Researcher: The target is a DUF4325 domain-containing protein from Hyphomicrobiales.

Target sequence: MVINLIDILPGAYTGEQGQVVYDMLSGHLKGGRNVTISFAGIDIATSAFVNAAFVPLLQIMALEEIKTNLKIVNSTKQINDMIKMRLTREAAREAA

Starting antibody Fv: VH: QVQLVQSGAEVKKPGSSVKVSCKASGYSFGSYVMHWVRQAPGQGLEWMGIIAAALDTEYYNQRFKGRVTITADESTSTAYMELSSLRSEDTAVYYCARLISVRSPDDYWGQGTLVTVSS VL: DIVMTQTPLSLSVTPGQPASISCRSSQSLLDSKGNNPLHWYLQKPGQSPQLLIYKASNRASGVPDRFSGSGSGTDFTLKISRVEAEDVGVYYCMQDFDIPLTFGQGTKLEIK

Modeller: All structures and outcomes here are computed predictions, with no lab measurement behind them.

Researcher: Numbering each chain sequentially, the first variant is heavy-chain Ser31Met, in CDR-H1. The start has no reliable pose, so the serine's contacts are unknown. This would impair recognition of the target. True?

Modeller: True, predicted recognition is impaired. The variant cannot be placed reliably either, so contacts offer no explanation. The start remains the current lead.

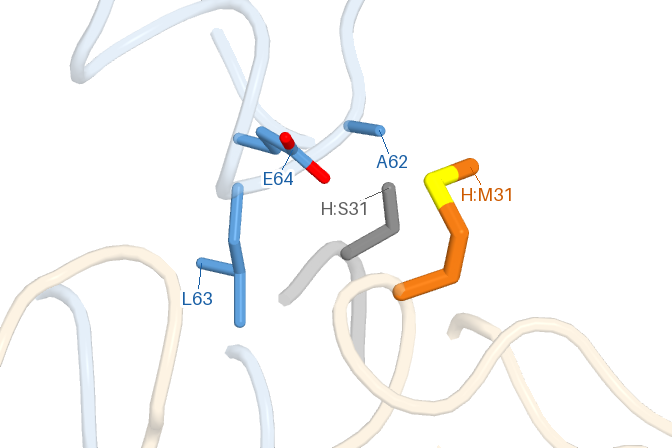
Heavy-chain Ser31Met, with the old side chain gray, the new one orange, and target Ala62, Leu63 and Glu64 blue. Throughout, dashed lines are the polar contacts of just the one model drawn; the discussion ignores those that don't recur across predictions.

Researcher: Heavy-chain Leu55, in CDR-H2, likewise has no known contacts. How does Leu55Phe affect the thermodynamic favourability of binding?

Modeller: It goes up greatly in the prediction, and this becomes the current lead. Phenylalanine nestles against target Leu63, Ile66, Lys67, Lys84 and Leu87. Its broad ring probably fills this patch of hydrophobic side chains and lysine stems better than leucine does.

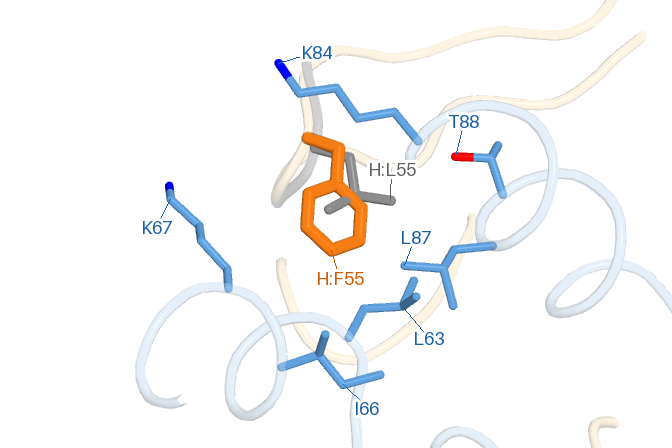
Heavy-chain Leu55Phe with target Leu63, Ile66, Lys67, Lys84 and Leu87.

Researcher: Heavy-chain Ala52, in CDR-H2, rests against target Thr88. Briefly: Ala52Ser and binding?

Modeller: Essentially no predicted effect, so alanine stays. Serine still meets Thr88 and seems small enough to fit, although light-chain His39 and Asp96 lose contacts with target Glu94.

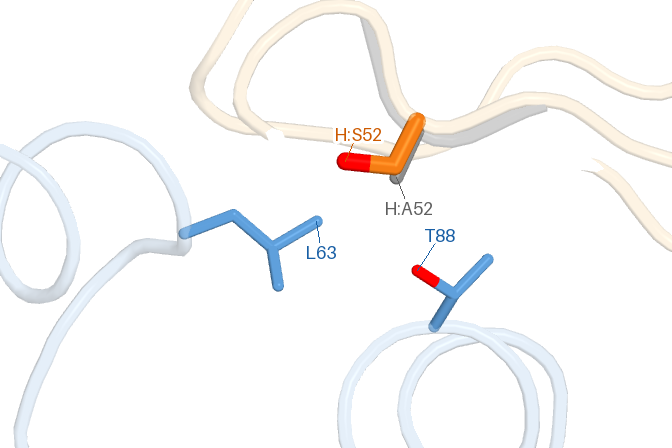
Heavy-chain Ala52Ser with target Leu63 and Thr88.

Researcher: Heavy-chain Ser101, in CDR-H3, grazes target Ala91 and Glu94. Is Ser101Glu something I'd regret ordering?

Modeller: Probably; predicted binding gets much worse, with no dependable pose. A carboxylate near Glu94 may be hard to accommodate in this particular lead.

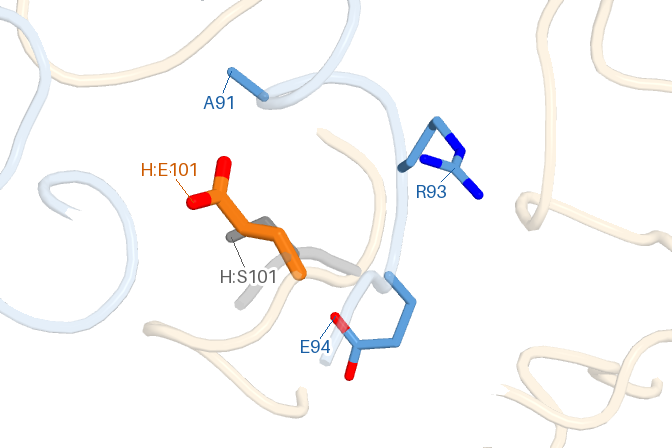
Heavy-chain Ser101Glu, overlaid on the earlier pose, with target Ala91, Arg93 and Glu94.

Researcher: Heavy-chain Ala54, in CDR-H2, touches target Leu63, and its backbone hydrogen-bonds to target Lys67. Ala54Tyr would impair recognition. True?

Modeller: True, severely so in the prediction, and the pose becomes uncertain. There is probably no room for another aromatic ring beside heavy-chain Phe55.

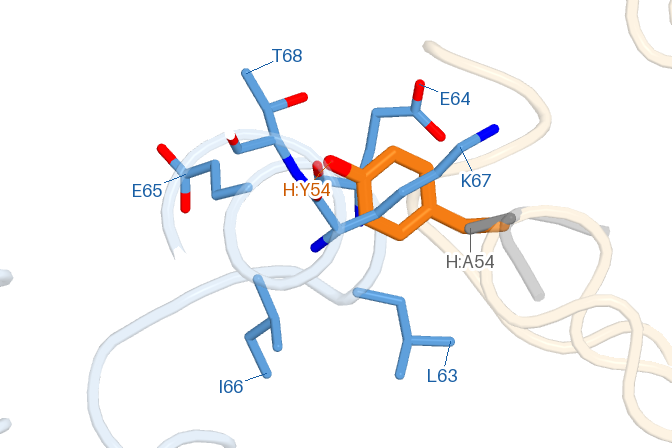
Heavy-chain Ala54Tyr, overlaid on the earlier pose, with target Leu63 through Thr68.

Researcher: Heavy-chain Ile100, in CDR-H3, lies against target Glu94. How does Ile100His affect the favourability of binding?

Modeller: It is predicted to stay about level, so isoleucine remains. Histidine meets target Ala95 instead. Heavy-chain Arg103 gains a hydrogen bond to the backbone of target Ile60, while heavy-chain Val102 leaves target Leu58. These changes may cancel out.

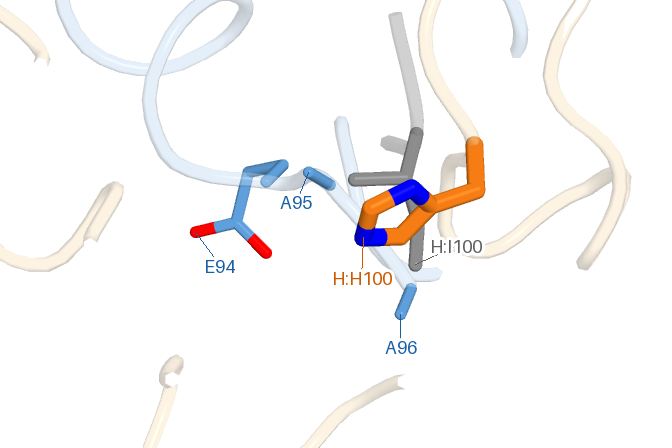
Heavy-chain Ile100His with target Glu94, Ala95 and Ala96.

Researcher: Heavy-chain Thr57, in CDR-H2, sits against target Lys84, Met85 and Thr88. Briefly: Thr57Ala and binding?

Modeller: It sharply impairs predicted binding, leaving no trustworthy pose. Threonine's branched side chain spans neighbouring turns of a target helix, and alanine is probably too short to do so.

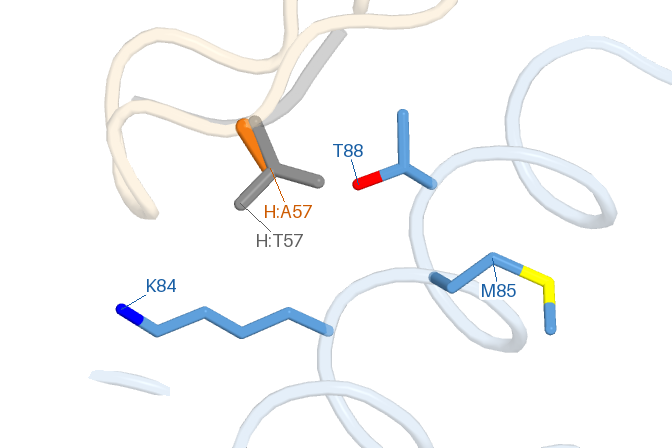
Heavy-chain Thr57Ala with target Lys84, Met85 and Thr88.

Researcher: Heavy-chain His35, in CDR-H1, contacts target Ala92. Would I regret ordering His35Tyr?

Modeller: Probably; modelled binding is far worse, and the antibody's placement is unclear. The longer tyrosine may crowd the end of the target helix.

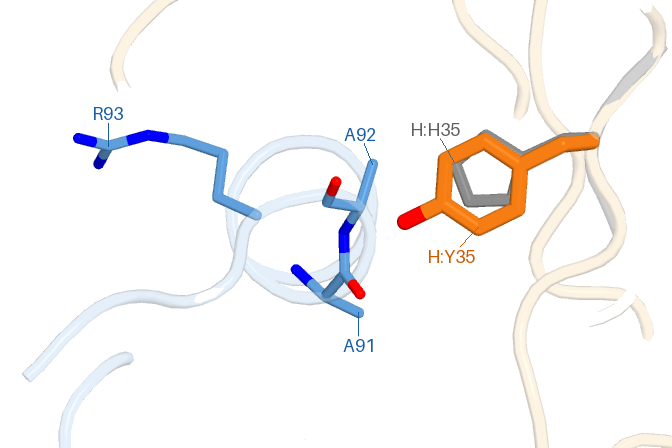
Heavy-chain His35Tyr, overlaid on the earlier pose, with target Ala91, Ala92 and Arg93.

Researcher: Light-chain Lys33, in CDR-L1, touches the target's terminal Ala96. Lys33Trp would impair recognition. True?

Modeller: True, predicted recognition falls steeply, and no clear pose emerges. A flexible, positive side chain plausibly suits the target's carboxyl end better than a bulky, neutral ring.

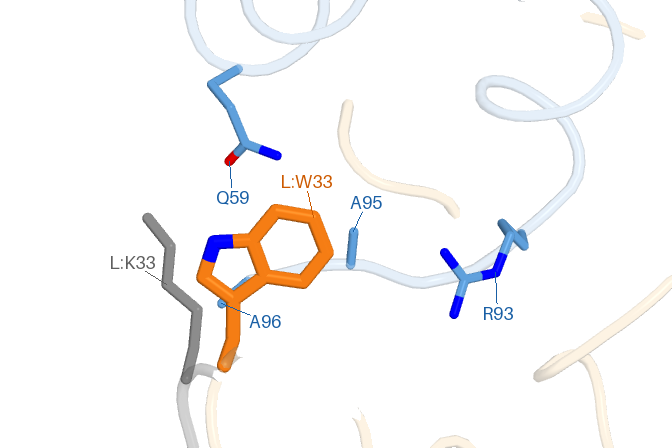
Light-chain Lys33Trp with target Gln59, Arg93, Ala95 and Ala96.

Researcher: In the current lead, heavy-chain Ser31 brushes target Ala62, Leu63 and Glu64. How does Ser31Gly affect the favourability of binding?

Modeller: It drops greatly in the prediction, and the pose is unresolved. Such faint contacts hardly explain that. Since methionine also fares worse, serine may help shape CDR-H1, being compact without glycine's flexibility.

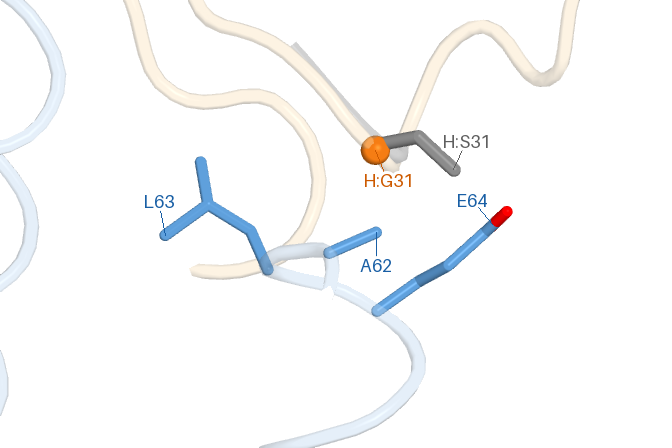
Heavy-chain Ser31Gly with target Ala62, Leu63 and Glu64.

Researcher: Heavy-chain Arg103, in CDR-H3, lies along target Met61 and Ala62. Briefly: Arg103Tyr and binding?

Modeller: It badly impairs computed binding, with no settled pose. Arginine can probably bend along this target loop in a way that a rigid ring cannot.

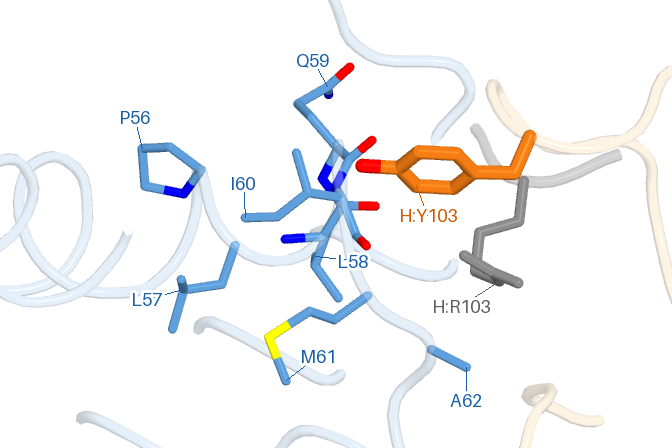
Heavy-chain Arg103Tyr, overlaid on the earlier pose, with target Pro56 through Ala62.

Researcher: Heavy-chain Glu58, in CDR-H2, only just reaches target Met85. Is Glu58Ala an order I'd regret?

Modeller: No, predicted binding improves, making this the current lead. Alanine also only skims Met85, but contacts shift elsewhere. Heavy-chain Tyr59 hydrogen-bonds to target Arg89, light-chain Lys33 hydrogen-bonds to target Gln59, and light-chain Asp98 forms a salt bridge with target Arg93. Light-chain Asp96 loses its contacts with target Arg93 and Glu94. The benefit looks indirect, perhaps from letting nearby side chains rearrange.

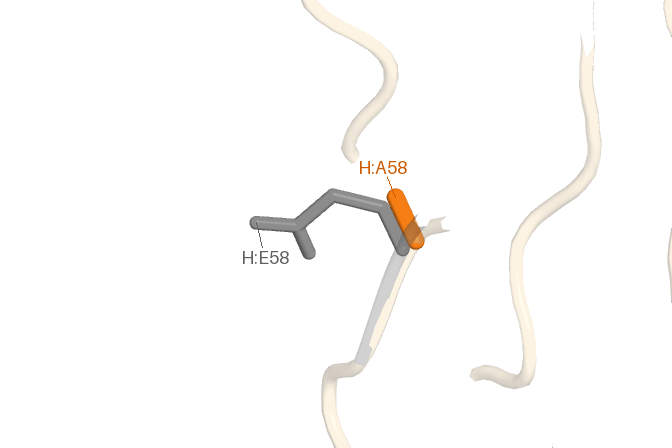
Heavy-chain Glu58Ala, with no target residue close enough to be drawn.

Researcher: Heavy-chain Ala52 still rests against target Thr88. Ala52Leu would impair recognition. True?

Modeller: True, predicted recognition is far poorer, and the pose is in doubt. With serine tolerated and leucine not, the space against Thr88 appears to admit only small side chains.

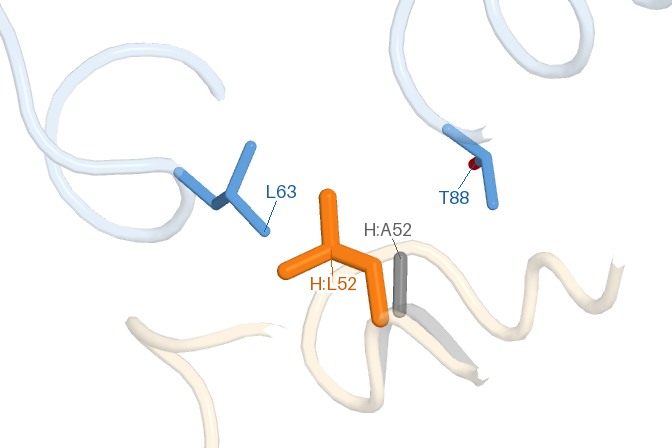
Heavy-chain Ala52Leu, overlaid on the earlier pose, with target Leu63 and Thr88.

Researcher: Heavy-chain Tyr32, in CDR-H1, makes glancing contact with target Leu63. How does Tyr32Ile affect the favourability of binding?

Modeller: It is predicted to fall sharply, with no reliable placement. That slight contact does not account for it; the ring may instead support the antibody's own loops.

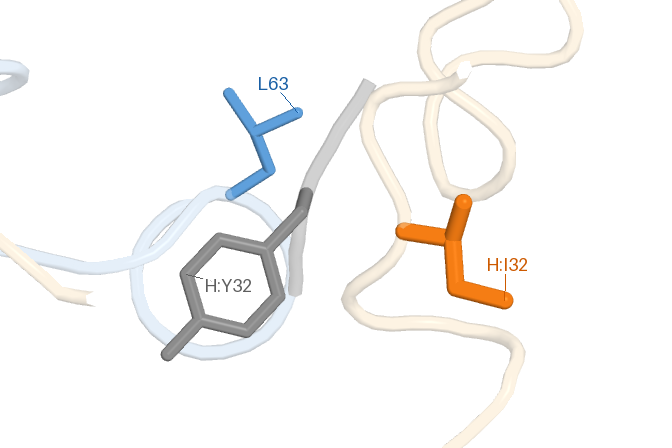
Heavy-chain Tyr32Ile, overlaid on the earlier pose, with target Leu63.

Researcher: Light-chain Asp96, in CDR-L3, now touches target Ala95. Briefly: Asp96Asn and binding?

Modeller: It improves predicted binding and joins the current lead. Asparagine hydrogen-bonds to the backbone of target Ala92, lies against target Arg93 and Glu94, and pairs backbone to backbone with Glu94. Its amide can donate a hydrogen bond, unlike a carboxylate, and probably sits more comfortably near the acidic Glu94.

Heavy-chain Val33 and Ser101 also gain contact with Ala92, and Ser101 hydrogen-bonds to the backbone of target Ala91. In exchange, heavy-chain Ser31 and Tyr59 lose hydrogen bonds to target Leu63 and Arg89 respectively, and heavy-chain Val102 leaves target Gln59.

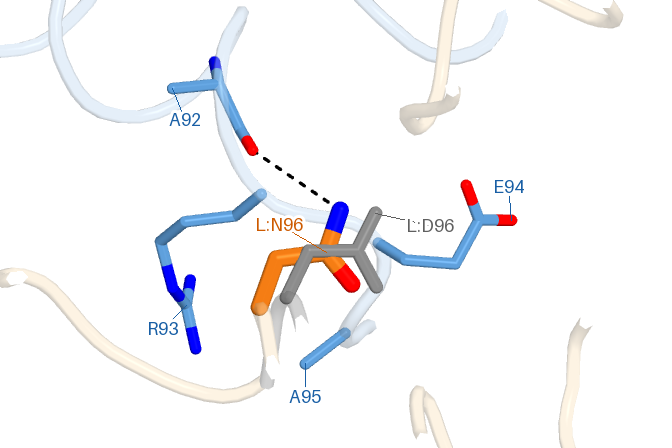
Light-chain Asp96Asn with target Ala92 through Ala95.

Researcher: Light-chain Ile99, in CDR-L3, leans on target Arg93. Would I regret ordering Ile99Val?

Modeller: No, binding is expected to improve, and this becomes the current lead. Valine meets target Arg89 instead. Heavy-chain Ala54 gains packing against target Lys67, while heavy-chain Arg103 loses a hydrogen bond to the backbone of target Met61. The shorter side chain may let the target helix settle more snugly.

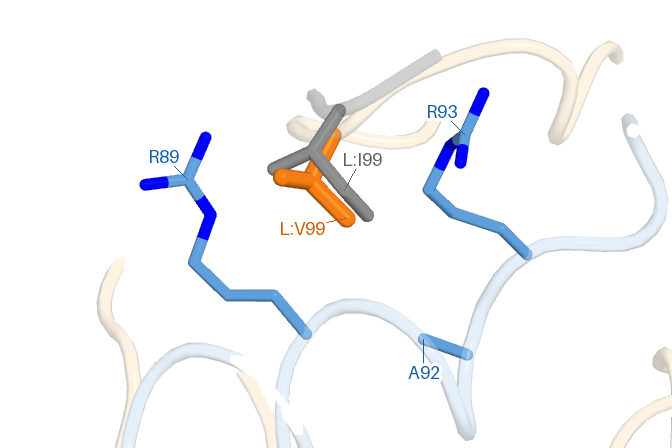
Light-chain Ile99Val with target Arg89, Ala92 and Arg93.

Researcher: Heavy-chain Ser101 now touches target Ala92 and hydrogen-bonds with target Ala91 and Glu94. In this lead, Ser101Glu would impair recognition. True?

Modeller: Not true; predicted recognition stays about steady, and serine is kept. Glutamate only grazes Ala91 and Glu94. Heavy-chain Val33 leaves Ala92, and heavy-chain Val102 loses its backbone hydrogen bonds to target Arg93 and Glu94. However, heavy-chain Ser31 regains its backbone bond with target Leu63, and heavy-chain Val102 and Arg103 meet target Gln59, which may compensate. The same substitution is very costly in the earlier lead, so its effect evidently depends on the surrounding interface.

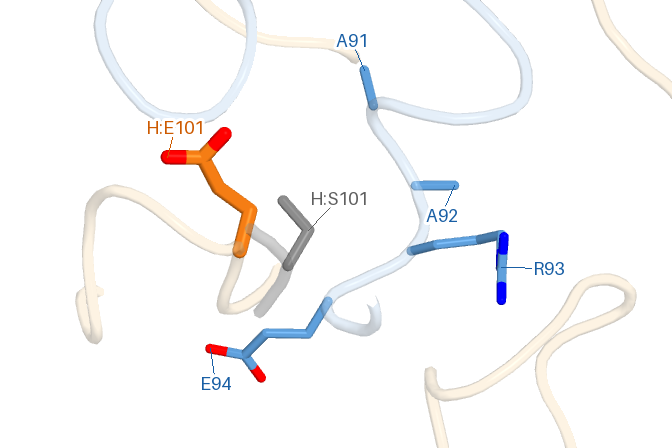
Heavy-chain Ser101Glu with target Ala91 through Glu94.

Researcher: Which variant ranks best overall?

Modeller: The one combining heavy-chain Leu55Phe and Glu58Ala with light-chain Asp96Asn and Ile99Val. Its interface is confidently modelled, and its predicted binding is far better than the start's.

Its sequence: VH: QVQLVQSGAEVKKPGSSVKVSCKASGYSFGSYVMHWVRQAPGQGLEWMGIIAAAFDTAYYNQRFKGRVTITADESTSTAYMELSSLRSEDTAVYYCARLISVRSPDDYWGQGTLVTVSS VL: DIVMTQTPLSLSVTPGQPASISCRSSQSLLDSKGNNPLHWYLQKPGQSPQLLIYKASNRASGVPDRFSGSGSGTDFTLKISRVEAEDVGVYYCMQNFDVPLTFGQGTKLEIK

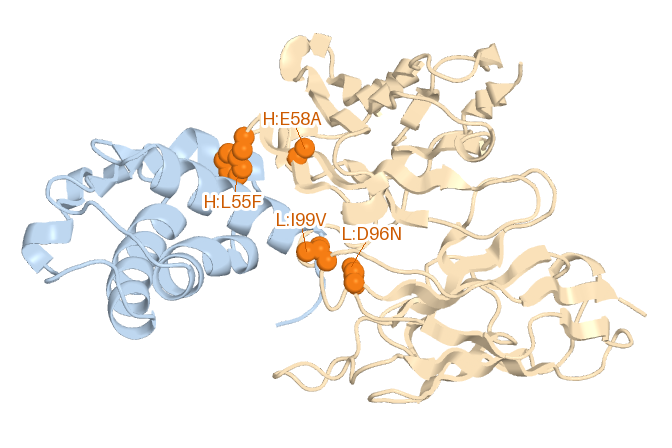
The whole final complex, with the target pale blue, the antibody pale orange, and side chains that differ from the start as orange spheres.

Researcher: What does this target want from a binder?

Modeller: The predictions favour phenylalanine at heavy-chain 55, against the hydrophobic patch around target Leu63, Ile66 and Leu87. Around it, they favour small residues at heavy-chain 52 and 54, threonine at 57 against the target helix, and alanine over glutamate at 58.

Near the target's tail, they favour a neutral amide at light-chain 96 for hydrogen bonding to the backbone, and a compact valine at light-chain 99. Heavy-chain Ser101 and Val102 add hydrogen bonds there, and light-chain Lys55 forms a salt bridge with target Glu94.

They argue against large aromatic replacements for heavy-chain His35, Ala54 and Arg103 or light-chain Lys33, and glutamate at heavy-chain 101 is neutral at best. They also favour keeping heavy-chain Ser31 and Tyr32, however little those residues touch the target.